Designing a minibinder against phosphoglycerate mutase

This site on a phosphoglycerate mutase from the Parcubacteria group mixes greasy leucine, isoleucine and valine side chains with charged aspartates and arginines. A binder must cover the nonpolar patches without stranding the charges between them. All structures and effects here are computed, not measured, with each effect resting on a model's assessment of the predicted interface.

Target sequence: MNFLVIVHHGDYDEQHQITKKGRSNILGWVQQLRDLIDGNRALLLSSTAKRASQSAQVIAESLGVPFEEHEILWADYMHSEDTKGLMALIDKRKDEAEIIILVTHLAYVDRFPLRFARDVLAIPVPDAGHAPIPLSGEAVAIDCLKKRFLQLR

Starting binder: MTKKQREAAKWLIAFYKASKQIYDELVATGKLEDAKEVKSFSLDYYEKQVKEEFGVTIEELEEML

The predicted pose of the binder on its target:
Amino acid sequence: MNFLVIVHHGDYDEQHQITKKGRSNILGWVQQLRDLIDGNRALLLSSTAKRASQSAQVIAESLGVPFEEHEILWADYMHSEDTKGLMALIDKRKDEAEIIILVTHLAYVDRFPLRFARDVLAIPVPDAGHAPIPLSGEAVAIDCLKKRFLQLR
Amino acid sequence: MTKKQREAAKWLIAFYKASKQIYDELVATGKLEDAKEVKSFSLDYYEKQVKEEFGVTIEELEEML
């Protein structure tokens, strides 16, 4: 696996549909994601929440790939402390694709990128460094070879 | 502090700062319910962990490093 990409679902309305702004935000960086994929295999996984699956659909249409829905990606803060399940899913699937893309929610966006960097990549914490934080409709890519973060916005 | 304790302290500070950045952006964009969740489940959580493990605040722990 060359990149792990963590996507914060797009902005959504009272009907739990991503907004035109949310769709536009994703479309604004999806070419950068295509460039990171560079013709390699990509695995696109989404939370089962409507706002996440709609965000994944925008990405899927742009990349020409399908996506899978996984309940474990629908985390709230009460469940996001157990990152072991998500790490196990990534470890199980890492040989199927050079790029794994996770469309998820605030709780995992907040906690998971740095925990993956510490526990899987064993990146030493820099004195002043931290992961870029994707807001709604943005993403962070973790370069697993160079052991660094890239912002997609 | 031991080498392990120093490393654990640096990671707790890094987690707190990442969550603080999210919190500040959510407040700035008016997403106050989301900001409340980040504060309760991340900022207050990391402050509690630092106090339990080191007996200090995040700011004091940073000064010790």

The binder presents two helices to the target. Each variant is compared with the parent sequence, the highest-ranked design up to that point. Edited positions always belong to the binder.

What follows from F to V at position 15 with E to D at position 37?

Result: The variant is predicted to bind far worse. In the parent, F15 on the first helix lies against target L114, R115 and R118, and E37 on the second meets target Y77. Both replacements are shorter and may lose reach, but the model cannot place the variant reliably.

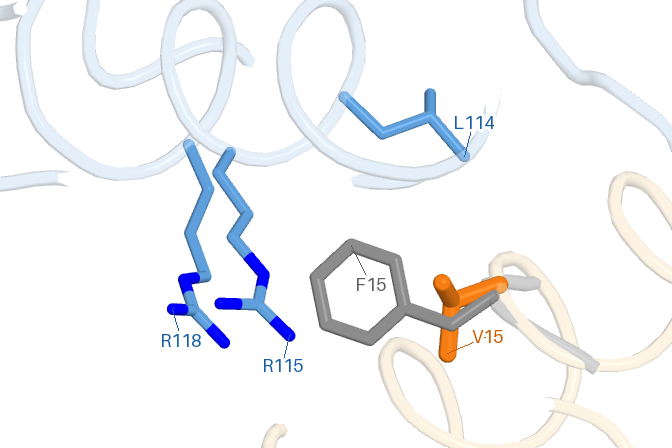
F to V at position 15, overlaid on the parent's pose near target L114, R115 and R118, with the old side chain gray, the new one orange and target residues blue. The close-ups each come from a single predicted structure, whose polar contacts are dashed; the text goes by what most predictions agree on, which may be fewer bonds.

How does E to G at position 7 fare alongside A to L at position 18?

Result: It ranks far lower. These first-helix edits remove a faint contact with target V125 and turn alanine's light touch on target L114 and I133 into fuller packing. Binder L26 also leaves target L106. Leucine might displace the helix, or glycine might loosen it.

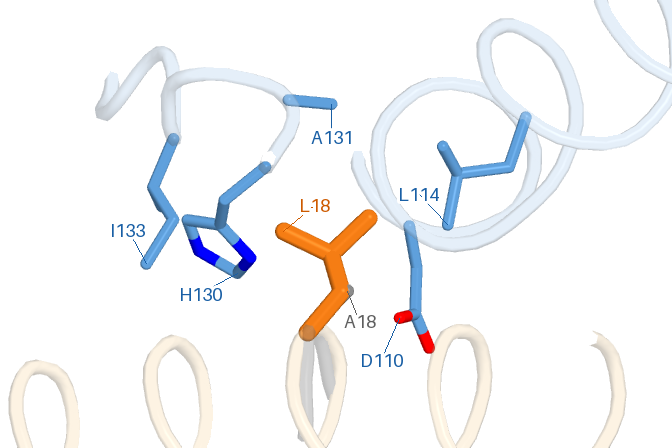
A to L at position 18, with target L114, H130 and I133.

What about K to E at position 10 with F to M at position 15?

Result: The calculation strongly disfavors the pair. Binder K10 originally rests against target V125. One edit reverses its charge, while the other trades a flat ring for a flexible chain. The pose is too uncertain to reveal new contacts.

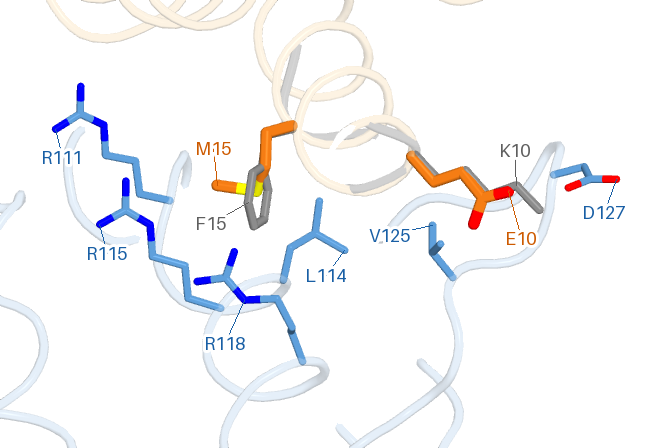
The edits at positions 10 and 15, overlaid on the parent's pose near target L114, R118 and V125.

How does K to R at position 10 combine with A to P at position 18?

Result: This is a much poorer predicted binder. Arginine keeps the contact with target V125 and proline sits against target I133, but binder L26 and D34 both lose target L106. Proline lacks a backbone hydrogen-bond donor and may distort the first helix.

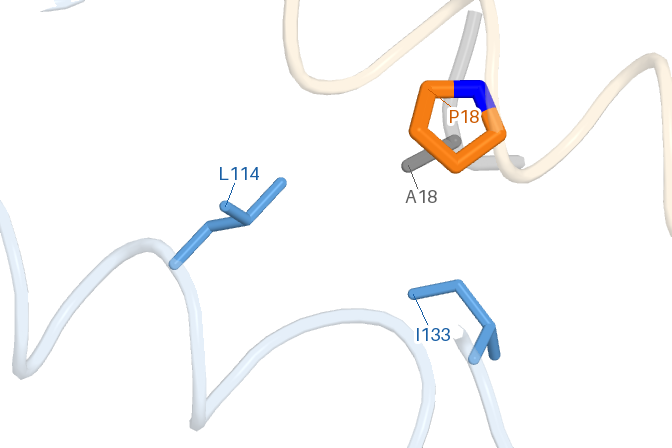
A to P at position 18, with target L114 and I133.

What is the effect of S to E at position 19 and D to F at position 34?

Result: The edits are predicted to be strongly deleterious, and no dependable pose emerges. In the parent, S19 hydrogen-bonds to target D110, and D34 on the second helix contacts target L106. Glutamate could repel D110, although the bulky phenylalanine may also contribute.

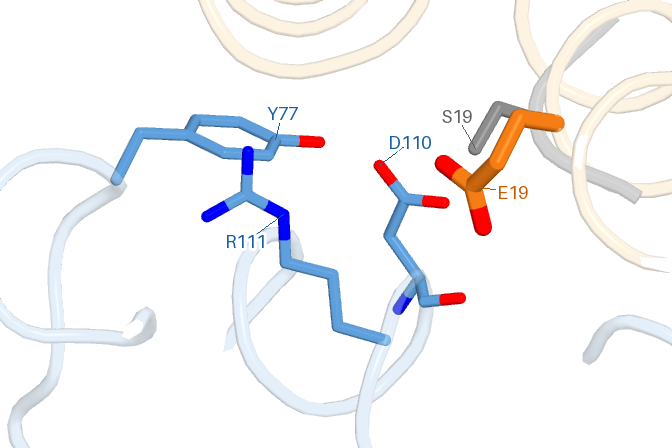
S to E at position 19, overlaid on the parent's pose near target D110 and R111.

How does the second helix take E to L at position 37 and V to K at position 38?

Result: The variant ranks much lower. Leucine keeps the contact with target Y77, while position 38 exchanges packing against target L106 for a salt bridge to target D110. Binder S42 loses its hydrogen bond to D110, and binder D34 leaves L106. The new ion pair may not repay those losses.

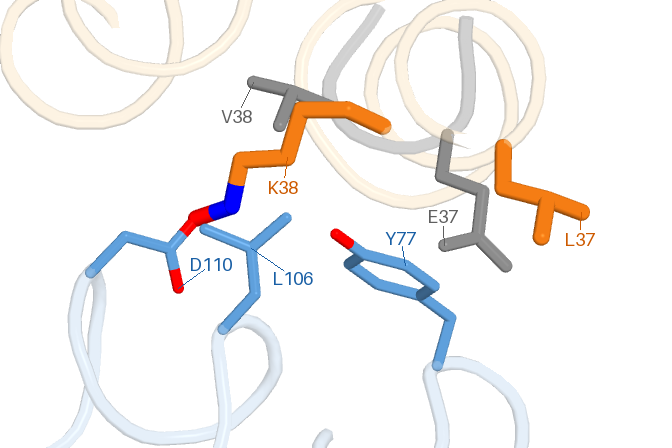
The edits at positions 37 and 38, with target Y77, L106 and D110.

What happens when K to E at position 10 accompanies F to V at position 15?

Result: Predicted binding is far worse, with no trustworthy placement. The parent's contacts with target V125 and the L114 patch are again at stake. Both edits have appeared with other partners, but never alone, so their costs cannot be separated.

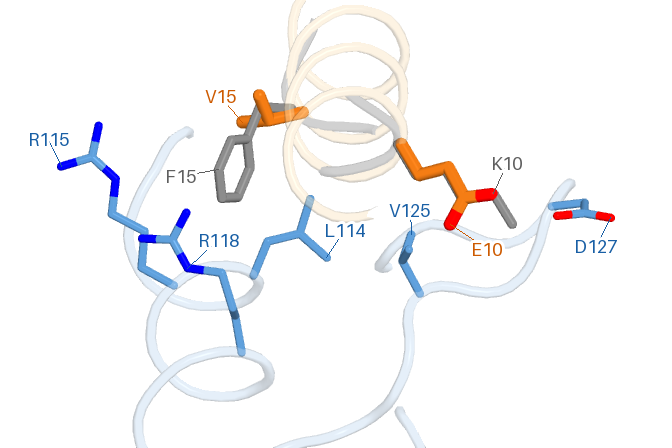
The edits at positions 10 and 15, overlaid on the parent's pose near target L114, R118 and V125.

What comes of F to Y at position 15 and S to Q at position 42?

Result: The pair is heavily disfavored by the calculation, and its pose is unresolved. Tyrosine adds a hydroxyl to the ring facing target L114. Glutamine replaces a second-helix serine that hydrogen-bonds to target D110 and R111, and may be too long for that role.

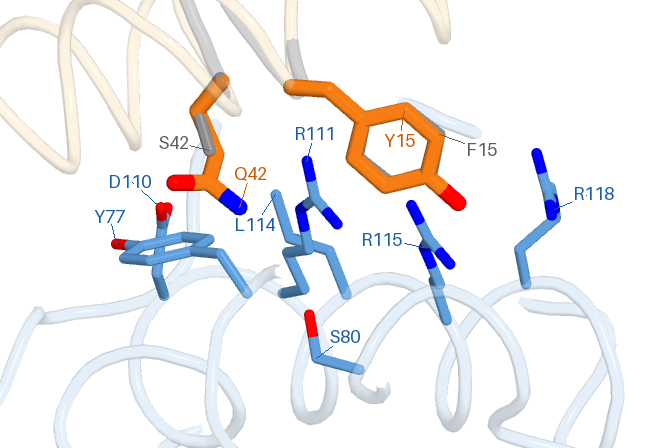
The edits at positions 15 and 42, overlaid on the parent's pose near target D110, R111 and L114.

Where does W to F at position 11 with Q to M at position 21 rank?

Result: It ranks far lower and has no reliable pose. In the parent's first helix, W11 spans target L114, R118 and V125, while Q21 hydrogen-bonds to target H130. Phenylalanine offers less surface, and methionine lacks glutamine's hydrogen-bonding amide.

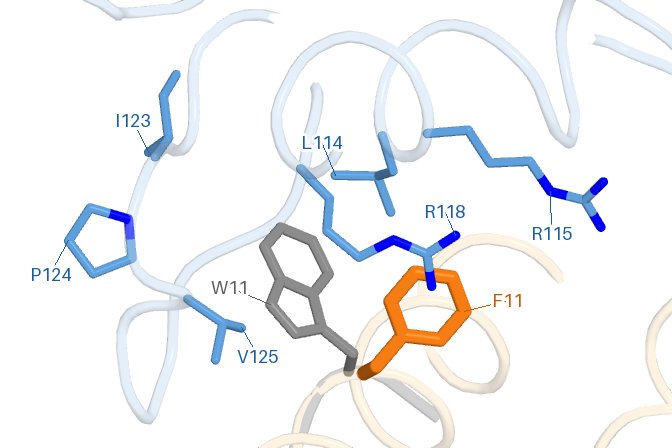
W to F at position 11, overlaid on the parent's pose near target L114, R118 and V125.

How about A to N at position 14 with Q to S at position 21?

Result: The variant is predicted to bind much worse, and its placement is uncertain. A14 on the first helix grazes target L114 and V125, a nonpolar setting that may not suit asparagine. Serine may also be too short to reach target H130.

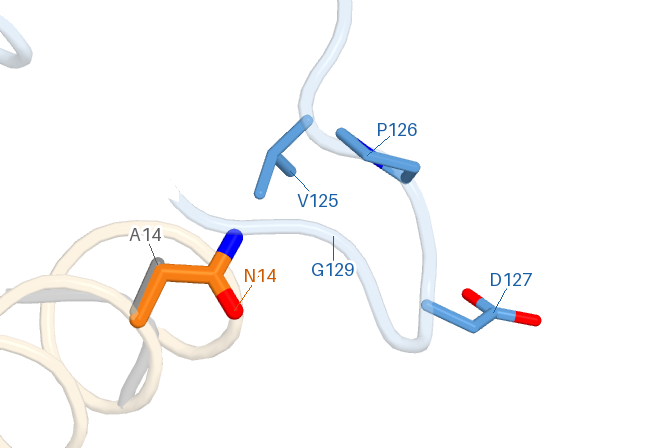
A to N at position 14, overlaid on the parent's pose near target V125, P126 and G129.

What do L to W at position 26 and S to H at position 42 do?

Result: They give a far poorer predicted binder that the model cannot dock convincingly. Rings replace a first-helix leucine beside target L106 and the small serine beside target D110 and R111. Either could cause crowding.

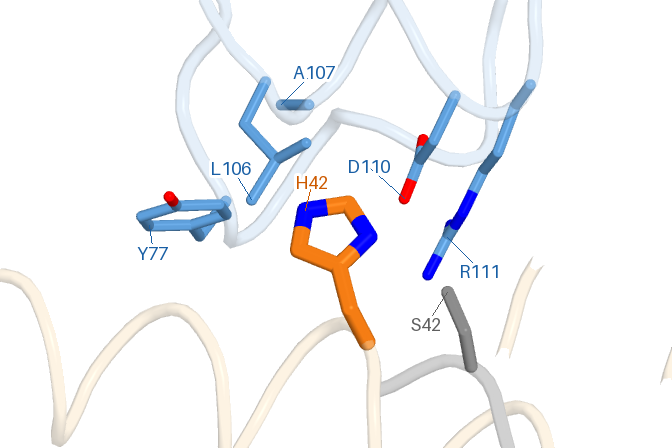
S to H at position 42, with target Y77, D110 and R111.

What is expected of F to D at position 15 with S to V at position 42?

Result: The combination is predicted to be highly deleterious, leaving the pose undetermined. Aspartate could pair with the target's arginines, but cannot cover target L114 as a ring does. Valine has no hydroxyl to offer target D110 or R111.

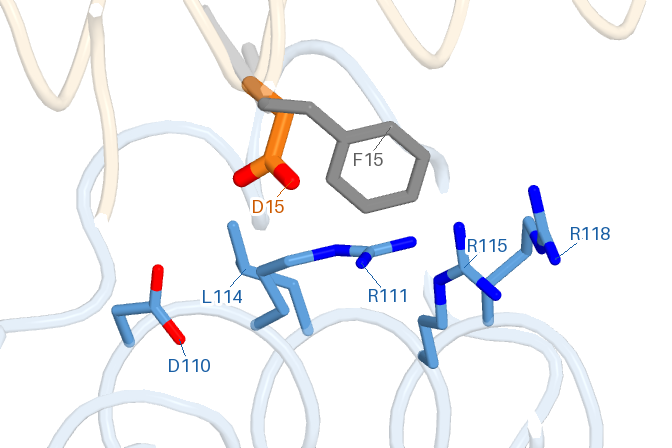
F to D at position 15, with target L114, R115 and R118.

How do A to V at position 14 and A to S at position 18 compare with the parent?

Result: The variant is predicted to bind better, and both edits enter the parent sequence. Valine turns a glancing contact into packing against target L114, plausibly filling spare room. Serine only brushes L114, where alanine brushed both L114 and I133. Neither edit is tested alone.

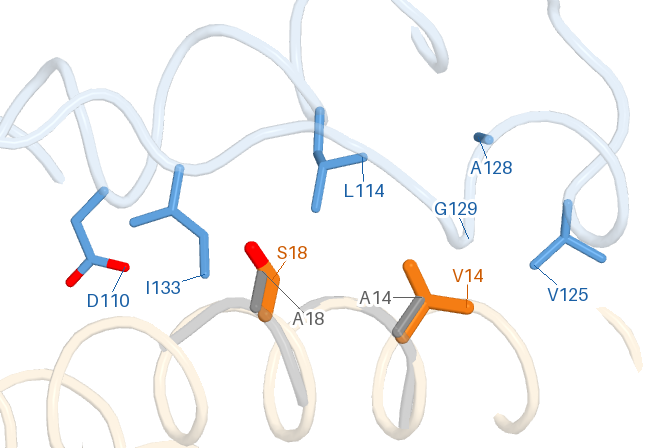
The edits at positions 14 and 18, with target L114, V125 and I133.

What about Q to N at position 21 with E to K at position 25?

Result: The pair is predicted to be about neutral and is not kept. Q21 lies against target I133 in this parent, and the shorter asparagine only skims it. Further along the first helix, lysine contacts target L135 as glutamate does, suggesting that charge matters little here.

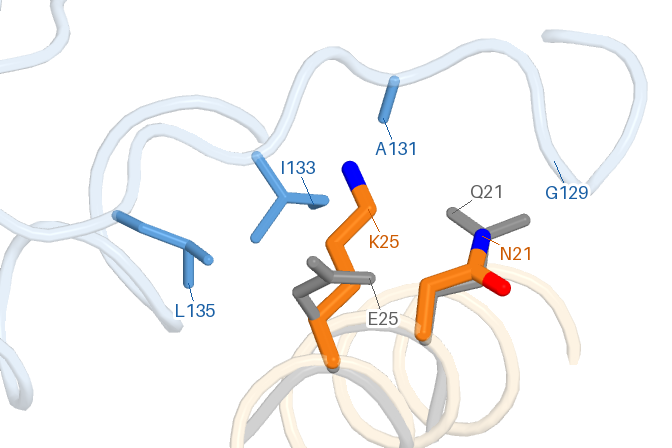
The edits at positions 21 and 25, with target I133 and L135.

What follows from E to V at position 25 and E to D at position 37?

Result: The variant ranks about level, so the parent stays. Valine maintains the contact with target L135, and aspartate the one with target Y77. This tolerance suggests that losing F15 drove the first variant's decline, although the background now differs.

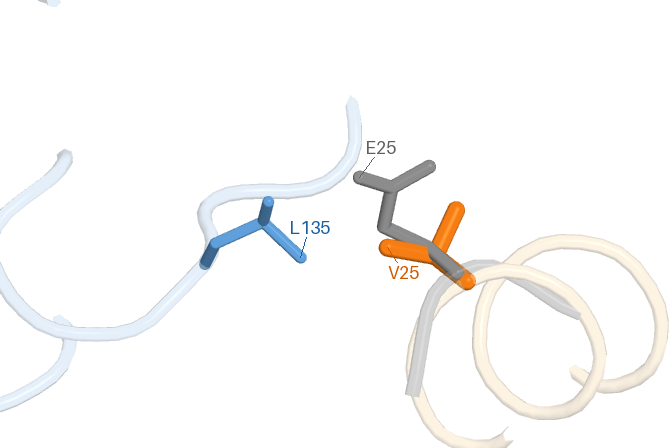
E to V at position 25, with target L135.

How does I to F at position 22 fare with T to V at position 29?

Result: The calculation favors this variant, which becomes the parent sequence. In the first helix, phenylalanine retains isoleucine's contacts with target D110 and I133 and extends to L106 and L135. Valine lightly meets L135, where threonine made no lasting contact. The ring's wider coverage is a plausible explanation, but it is not isolated.

Neighbors adjust too. Binder S18 gains a hydrogen bond to the target A131 backbone, Q21 trades target I133 for a hydrogen bond to H130, and E37 reaches target L106. Binder E25 and L26 give up target L135 and L106, respectively.

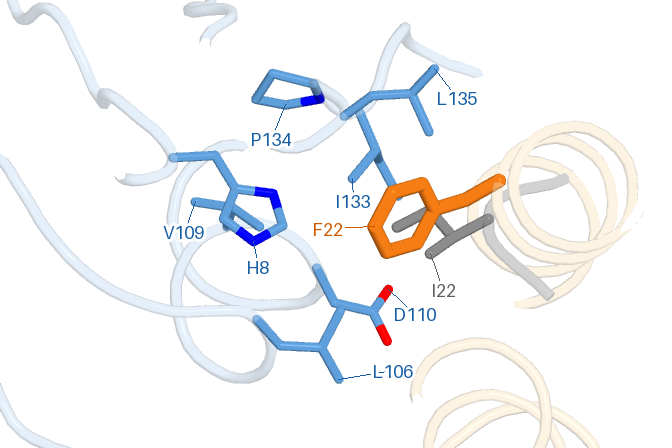
I to F at position 22, with target L106, D110, I133 and L135.

What is the effect of Q to R at position 21 and Y to E at position 45?

Result: Predicted binding is essentially unchanged, and neither edit is kept. Arginine hydrogen-bonds to the target G129 backbone instead of H130. On the second helix, glutamate loses tyrosine's faint contacts with target E81 and R111. Binder S42 gains a hydrogen bond to R111 while S18 loses its bond to A131, so the changes may offset one another.

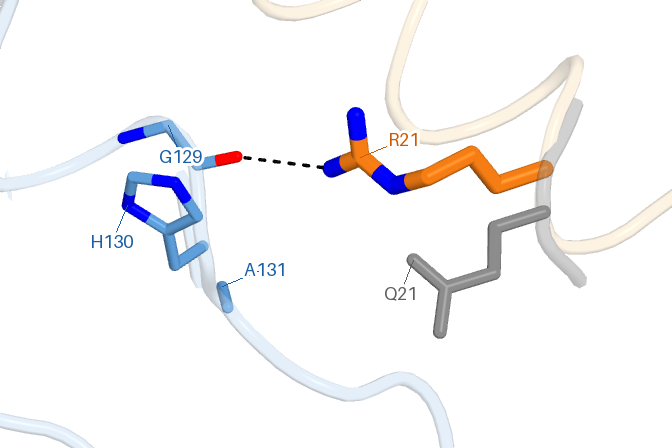
Q to R at position 21, with target G129, H130 and A131.

The best design overall carries V14, S18, F22 and V29. It ranks higher than the starting binder and has a confidently predicted interface.

Final binder: MTKKQREAAKWLIVFYKSSKQFYDELVAVGKLEDAKEVKSFSLDYYEKQVKEEFGVTIEELEEML

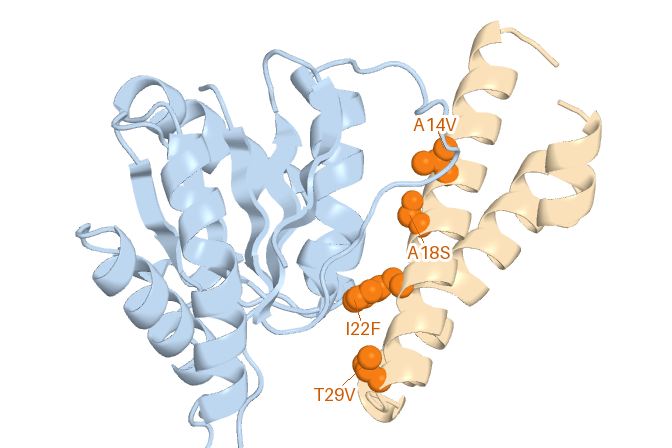
The final complex, with the target pale blue, the binder pale orange and the changed side chains as orange spheres.

The predictions favor a first helix with W11 against target R118, V125 and P126, V14 and F15 against target L114, and F22 spanning target L106, I133 and L135. They also favor keeping K10 beside target V125 and nonpolar V38 beside target L106. Small hydroxyl side chains suit the polar sites, with S19 and S42 bonding to target D110 and S18 to the target A131 backbone. Binder F41 retains its contacts with target Y77 and R111, and K31 its salt bridge to target D11, though neither is varied.

Positions 21, 25, 37 and 45 tolerate some substitutions. The calculations argue against replacing F15 or S42, placing leucine or proline at 18, or adding charge at 19 or 38, with the caution that every such edit is tested with a partner.